Nanobody variants against ApaG from Portibacter

The target was the ApaG protein from Portibacter, possibly a single domain of it. The site lay mostly on strands, which supplied the hydrophobic V30, W87 and P89, the polar S32 and S86, and the basic R16, R50 and R62. Loops added E18, K28 and the stretch from V69 to K72, and a helix contributed H21.

Target sequence: MSRFLIPDIVVKPKARYEQMHSFPHLSKFVHSYHIKIENQSEMVVQLISRHWFIVNGFGEVREVEGVGVIGKQPVIGPGEFYEYDSWSPINTEIGKMYGSFTMLNVGENQIFEVEVPEFKLNADHIAN

Starting binder, a 112-residue nanobody: EVQLVESGGGLVQAGGSLRLSCVASGITYSLLFVAWYRQPPGNERDWVATINPRKTEYADSVKGRFTVSRDNAKNTLYLQMNSLEPEDTATYYCWDDVEGIWGQGTLVTVSS

In silico complex, binder last:
């Protein structure tokens, strides 16, 4: 009987309101976000797909699911990390984003899921 | 339903130029983070260029020859390709990272 280990992957999201690219009078509130994916395991992993839930101030949820991130499926070695930036527009001053990555443990040929902690998408005047 | 449709591909002689278009439909947001990729025959999909509100970046193999631009009023992304070489032969795909979608591609064939 064989067993497999789930790689220890830590995801650190951080968002920023982009005032210069937002148009509140048109209900367009643009955020950029930075994701750091740390492979704290001894295994080689590969990011396969992501699944985002973007929730506005009315509780409406927009889902984004697709292969890779920013068009890439990075391979992350033991003790290494991968970082990227992307963008998330919402139609309210207050919102949030959360989701998951589907990943491959390359050596074990095993798919696993990694949760991304919820992070806020709040316009600057709300954060004050 | 959100869709990306590429156009403008075709057969062109080496040294020539083409302009590709990627029209977004069903999108409720501007094209904020979009990119061009290409897949040469029998090969993997390669990154070509990216444009977002902060910056525009190009793969080394196309710098100085290709220019990406966008027209947000028309929800359209463009790729101007100059000084085309046979190695630029590929199916060119548009990618919208915000919506998480690919276009269906447009074929560019560069003949010598």
């Amino acid at each position: 009987m064989s067993r497999f280990l789930i790689p220890d992957i830590v995801v650190k999201p951080k968002a920023r309101y982009e005032q210069m690219h937002s148009f509140p009078h048109l209900s367009k509130f643009v955020h950029s976000y930075h994701i750091k994916i740390e492979n704290q395991s001894e295994m080689v992993v590969q990011l396969i797909s992501r699944h985002w839930f973007i929730v506005n101030g009315f509780g409406e949820v927009r889902e984004v699911e697709g292969v890779g991130v920013i068009g890439k499926q990075p391979v992350i070695g033991p003790g290494e990390f991968y970082e990227y930036d992307s963008w998330s527009p919402i139609n309210t001053e207050i919102g949030k984003m959360y989701g998951s990555f589907t990943m491959l443990n390359v050596g074990e040929n095993q798919i696993f899921e990694v949760e991304v902690p919820e992070f806020k998408l709040n316009a600057d005047h709300i954060a004050n | 339903e959100v869709q990306l449709v590429e156009s403008g591909g075709g057969l062109v002689q080496a040294g020539g130029s083409l302009r590709l278009s990627c029209v977004a439909s069903g999108i409720t947001y501007s094209l904020l983070f979009v990119a061009w990729y290409r897949q040469p025959p029998g090969n993997e999909r390669d990154w070509v260029a990216t444009i977002n509100p902060r910056k525009t970046e190009y793969a080394d193999s196309v710098k100085g020859r290709f220019t990406v631009s966008r027209d947000n009023a028309k929800n359209t992304l463009y790729l101007q390709m100059n000084s085309l070489e046979p190695e630029d032969t590929a199916t060119y795909y548009c990618w919208d990272d915000v919506e998480g979608i690919w276009g269906q591609g447009t074929l560019v064939t560069v003949s010598s």

Every structure and every effect on binding described here was computed, not measured. Residues were numbered sequentially along each chain, without an antibody numbering scheme.

In the starting model, binder residues L32, F33, N52, P53, R54 and V98 gathered around target W87. Binder R54, D97 and E99 formed salt bridges with target E18, R50 and R62, respectively. Each variant was built on the best design so far, called the working design, and compared with it.

F33G + N52D was predicted to stabilize the complex. In CDR1, F33 had rested against target I70, S86 and W87, whereas glycine made no lasting contact. In CDR2, D52 packed on target W87 as asparagine had, and added a hydrogen bond to it. Elsewhere, binder E57 gained a salt bridge with target K72 and Y29 met target K28, while binder Y37 and W95 lost contacts. Removing the ring may have let the binder settle differently, but this variant could not separate the two substitutions. It became the working design.

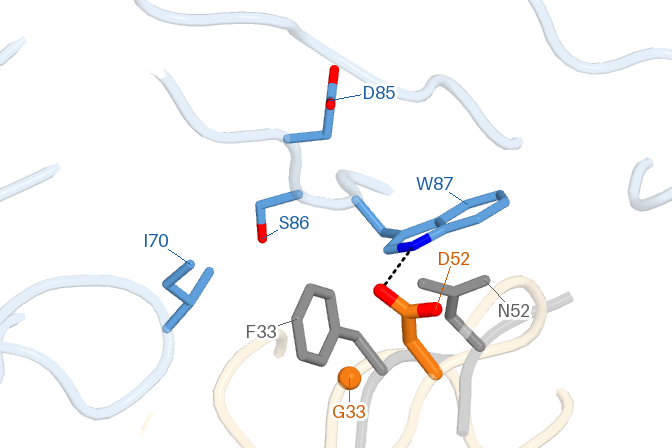
F33G + N52D near target I70, D85, S86 and W87, with old side chains in gray, new ones in orange and target residues in blue. Throughout, dashed lines are the polar contacts of just the one model drawn; the text goes by what most predictions agree on, which may be fewer bonds.

With Y29F + E57D, the modelled interface was about as good as before. Phenylalanine in CDR1 lay against target K28 as tyrosine had, and the shorter aspartate in CDR2 still paired with target K72. The ring and the negative charge both survived, which probably explained the tolerance. The working design stayed as it was.

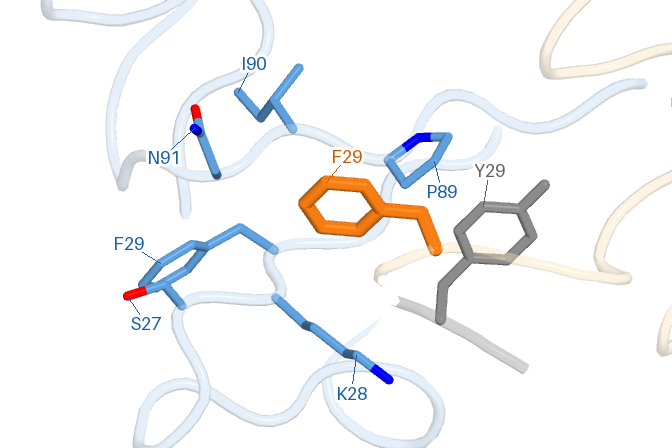
Y29F with target S27, K28, F29, P89, I90 and N91.

L32V was predicted to bind far worse and was dropped. This CDR1 leucine had packed against target W87 and P89, and with valine the binder could not be placed reliably. Valine is shorter and branches close to the backbone, so it may have failed to fill the same hydrophobic space.

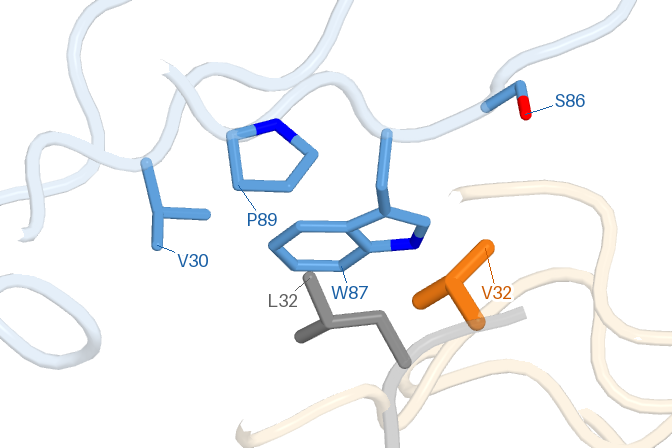
L32V laid onto the earlier design's pose, with target V30, S86, W87 and P89.

D97H, in CDR3, was expected to hurt. The aspartate had formed a salt bridge with target R50. Histidine instead made a backbone hydrogen bond to R50 and packed on target I70, while binder W95 met target G71. These contacts apparently did not make up for losing a negative charge beside the arginine, so D97 stayed.

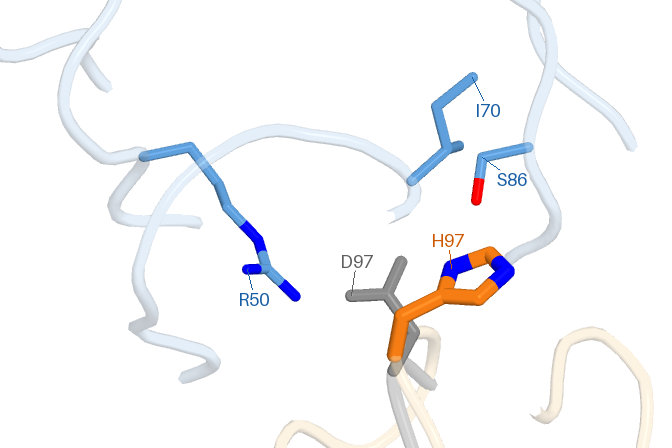
D97H with target R50, I70 and S86.

The reversion D52N was predicted to destabilize the complex. Aspartate had both hydrogen-bonded to target W87 and packed against it, but asparagine only grazed it. New contacts elsewhere, including a salt bridge from binder R54 to target D85, did not compensate. This variant isolated the value of D52 in the presence of G33, and the aspartate was kept. A carboxylate is a stronger hydrogen-bond acceptor than an amide, which may have suited the tryptophan's NH group.

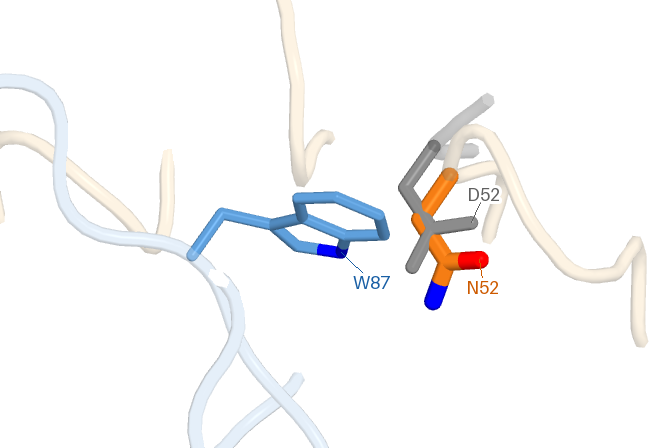
D52N beside target W87.

The modelled interface deteriorated with Y29F + P53V. Residue 29 lost its contact with target K28. In CDR2, P53 had packed on target H21 and W87, while valine kept only W87. Binder L32 also left target P89, and D52 lost its hydrogen bond. Since Y29F had been tolerated in another pairing, suspicion fell on losing the proline, whose ring may have held the loop in shape. Neither substitution was adopted.

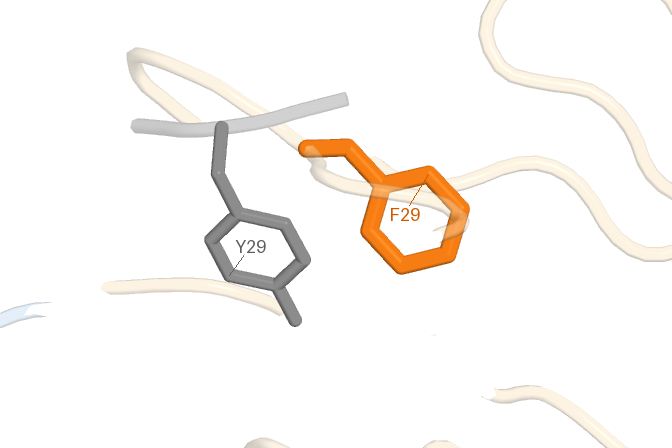
Y29F with the old binder laid onto the new pose and no target residue near enough to be drawn.

D52N + K55G was predicted to bind worse and was set aside. Asparagine packed on target W87 without the aspartate's hydrogen bond, and binder R54 lost its salt bridge with target E18. Position 55, in CDR2, had no stable target contact as either lysine or glycine. D52N had already been unfavorable alone, so the effect of K55G remained unclear.

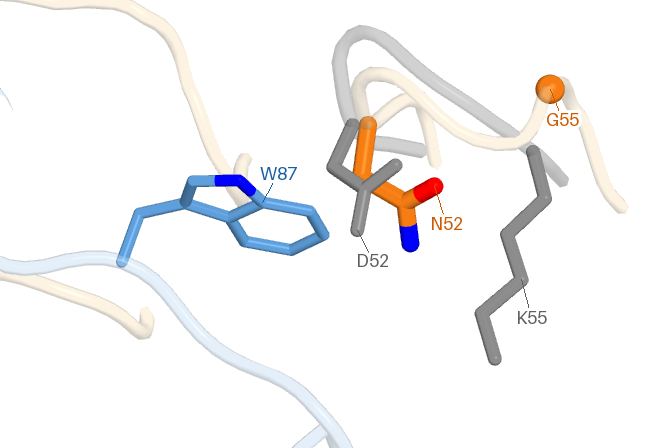
D52N + K55G, shown with target W87.

For D52M, the prediction was a strongly destabilized complex. Methionine packed on target D85, giving up both the hydrogen bond and the packing with W87, and the binder shifted its pose. Binder Y29, L32 and R54 lost their packing on target K28, P89 and W87, respectively. A longer, nonpolar side chain seemed unable to take over the aspartate's role, and it was not kept.

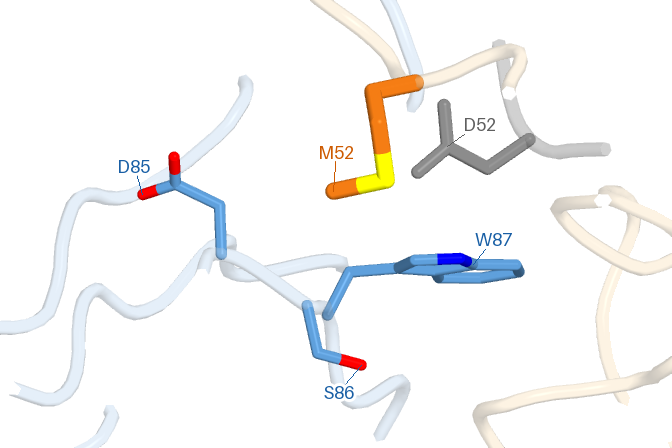
D52M with target D85, S86 and W87.

D52Y was expected to hurt badly. In place of the aspartate's close fit against target W87, there was no dependable model of the complex. Tyrosine can form hydrogen bonds, but its ring was probably too large here. Together, the variants at this position pointed to a need for both small size and a good acceptor, and D52 remained.

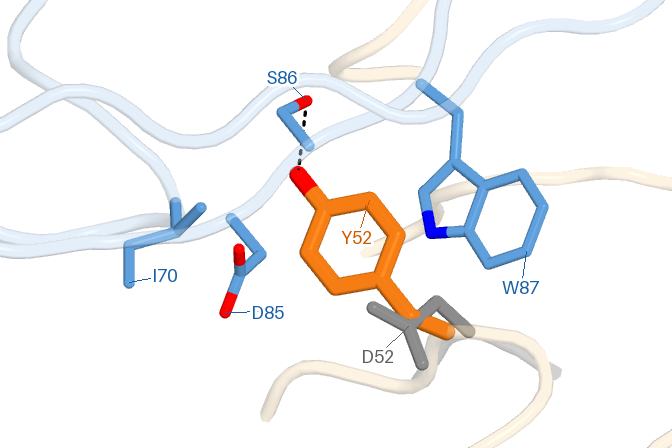
D52Y with target I70, D85, S86 and W87.

With L32Y, predicted binding fell sharply. Leucine had sat against target W87 and P89, while the tyrosine variant found no convincing binding position. Since both a smaller and a larger residue had been costly, the space seemed closely matched to leucine, which was retained.

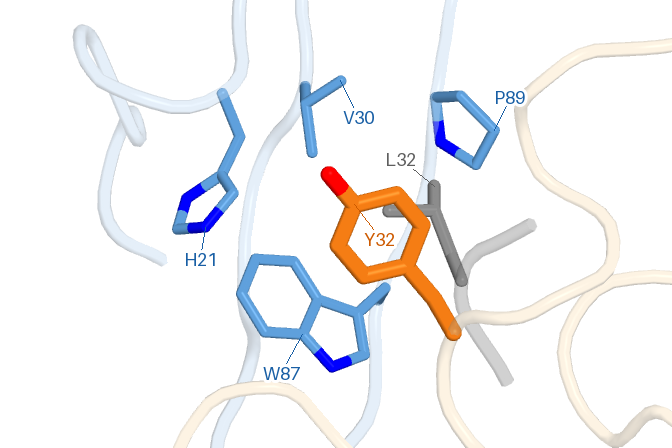
L32Y with target H21, V30, W87 and P89.

V98T, in CDR3, was predicted to make little difference. Threonine kept the valine's backbone hydrogen bond to target R62 and its packing on P89, but lost the packing on W87. Binder D97 meanwhile gained a hydrogen bond to target S86. The similar branched shape of the two side chains may have made the exchange tolerable. The working design kept valine.

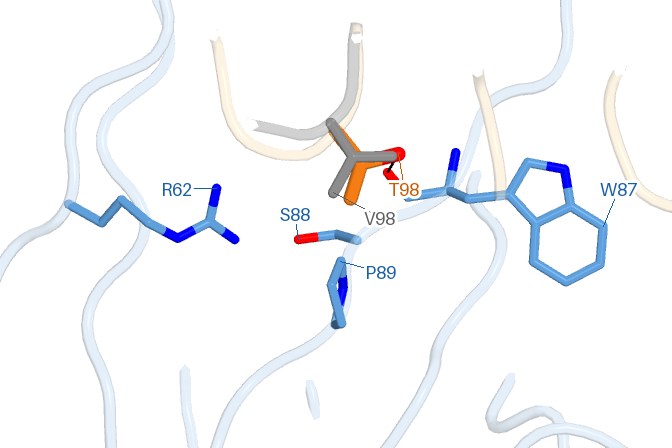
V98T with target R62, W87, S88 and P89.

D97G was predicted to destabilize the complex severely and was discarded. Glycine removed the side chain that had paired with target R50, and no trustworthy pose emerged. As with histidine, the missing charge was a likely cause. The larger penalty may have reflected the empty space or a more flexible CDR3.

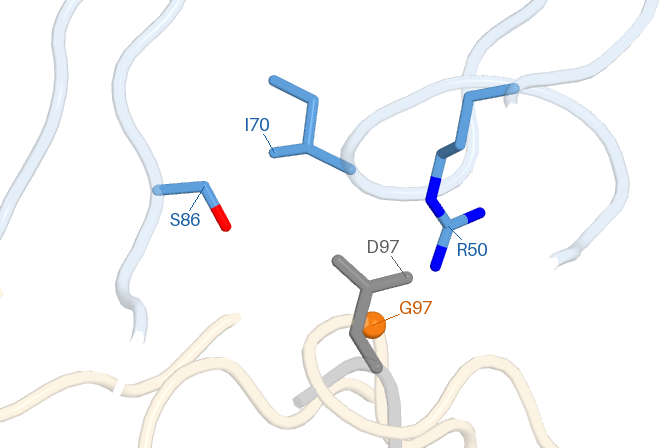
D97G with target R50, I70 and S86.

The modelled interface improved with W95Y. At the base of CDR3, tryptophan had packed against target G66, whereas tyrosine formed a hydrogen bond with target R50. Its hydroxyl plausibly gave that arginine a polar partner alongside binder D97, while the position stayed aromatic. This single substitution was carried into the working design.

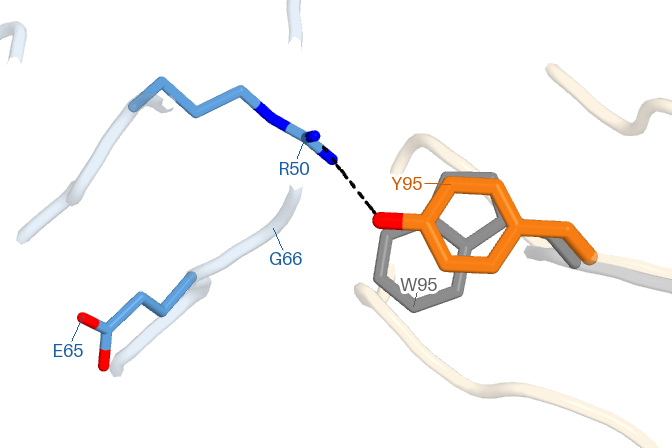
W95Y with target R50, E65 and G66.

Y29L + R54W was predicted to bind much worse. Leucine lost the tyrosine's packing on target K28 and P89. In CDR2, R54 had packed on target W87 and paired with E18, although it lay near the like-charged R16. Tryptophan removed that possible repulsion and packed on target S32, D85 and W87, but gave up the salt bridge. Binder D52 also lost its hydrogen bond, and L32 left target V30. The added bulk may have disturbed the fit around W87, though either substitution could have contributed. Both were dropped.

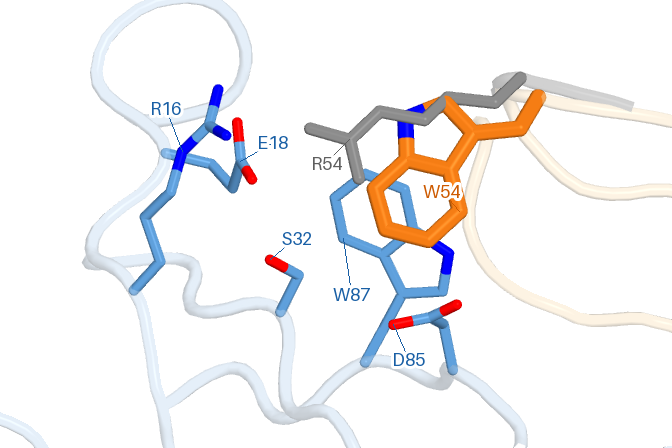
R54W with target R16, E18, S32, D85 and W87.

T28G + E99R was expected to help. In CDR1, glycine preserved the threonine's backbone hydrogen bond to target K28, an interaction that needed no side chain. In CDR3, E99 had formed a salt bridge with target R62, while arginine only brushed target R62, V64 and P89. Binder Y29 also lost its packing on P89. The contacts did not explain the gain, and neither substitution could be credited alone. Both entered the working design.

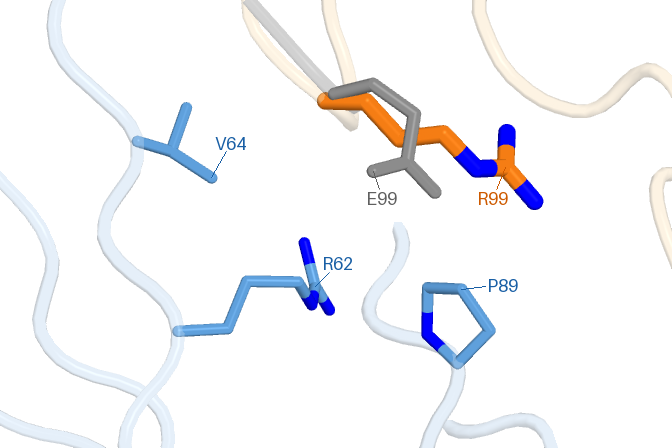
E99R with target R62, V64 and P89.

L32V, tried on this updated background, was predicted to destabilize the complex greatly. This time there was a pose to inspect. Valine still packed on target W87 and P89 but no longer reached target V30. Binder framework residue W47 lost its packing on target K72, and D97 lost its hydrogen bond to the backbone of target I70. Leucine's extra reach seemed to help seat the wider interface, and L32 stayed.

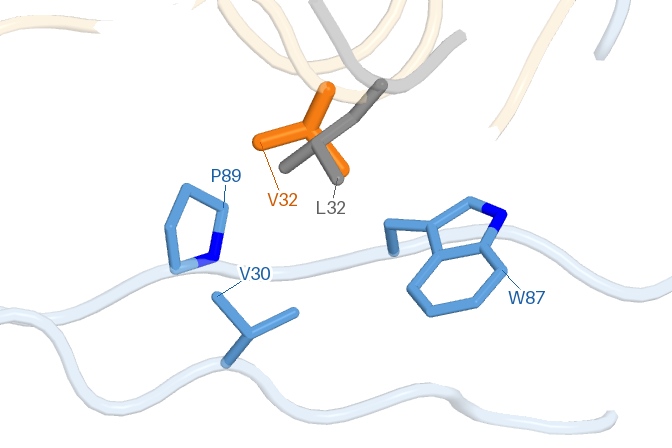
L32V with target V30, W87 and P89.

With S30G + V98I, the modelled interface deteriorated. Binder S30, in CDR1, had only skimmed target K28, and glycine made no persistent contact. Isoleucine packed on target W87 and P89 as valine had, and binder Y29 gained packing on target K28 and P89. These contacts offered no clear reason for the decline, which could have come from either substitution. The pair was not adopted.

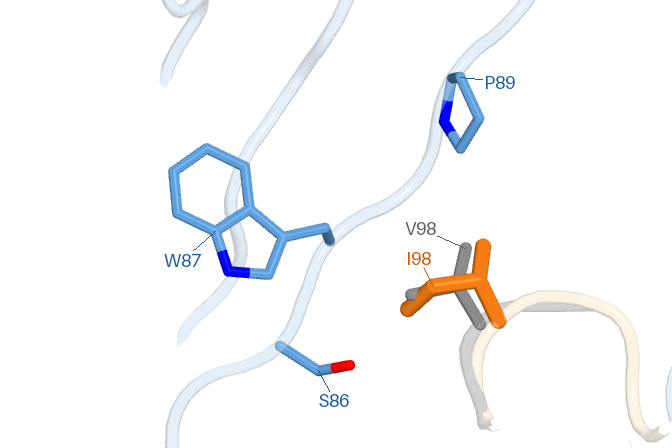
V98I with target S86, W87 and P89.

The best design overall carried T28G + F33G + N52D + W95Y + E99R. It was predicted to bind far better than the starting nanobody, and its interface was modelled with confidence.

Final sequence: EVQLVESGGGLVQAGGSLRLSCVASGIGYSLLGVAWYRQPPGNERDWVATIDPRKTEYADSVKGRFTVSRDNAKNTLYLQMNSLEPEDTATYYCYDDVRGIWGQGTLVTVSS

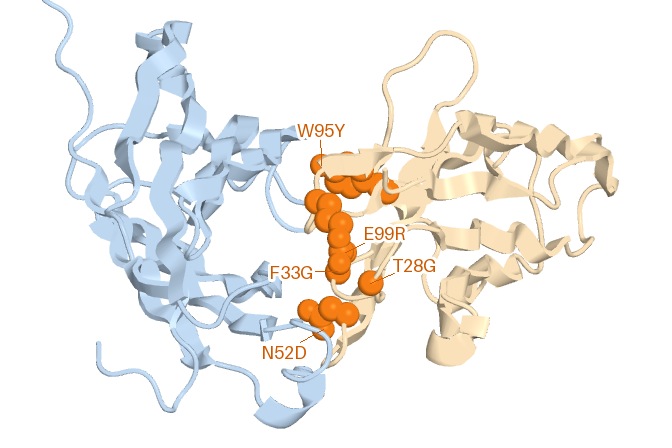
The whole final complex, with the target in pale blue, the binder in pale orange and side chains that differ from the start as orange spheres.

The predictions favored a binder fitted closely around target W87 and anchored at target R50. The hydrophobic patch of target V30, W87 and P89 preferred leucine at binder position 32, with valine, or the similarly shaped threonine, at 98. Target W87 was best served by a small acidic acceptor, binder D52, next to P53 and R54, with the arginine also pairing with target E18. Target R50 favored a negative charge at binder position 97 and a hydrogen-bonding tyrosine at 95. Around the edge, an acid at binder position 57 met target K72, W47 packed on target G71 and K72, and the backbone at 28 bonded to target K28. The best design needed neither a ring at 33 nor a salt bridge from 99.

The predictions argued against shrinking or enlarging L32, replacing D52 with an amide or a bulky side chain, and removing the charge of D97. Replacing P53 or R54 also looked unfavorable, although each was changed only together with another substitution.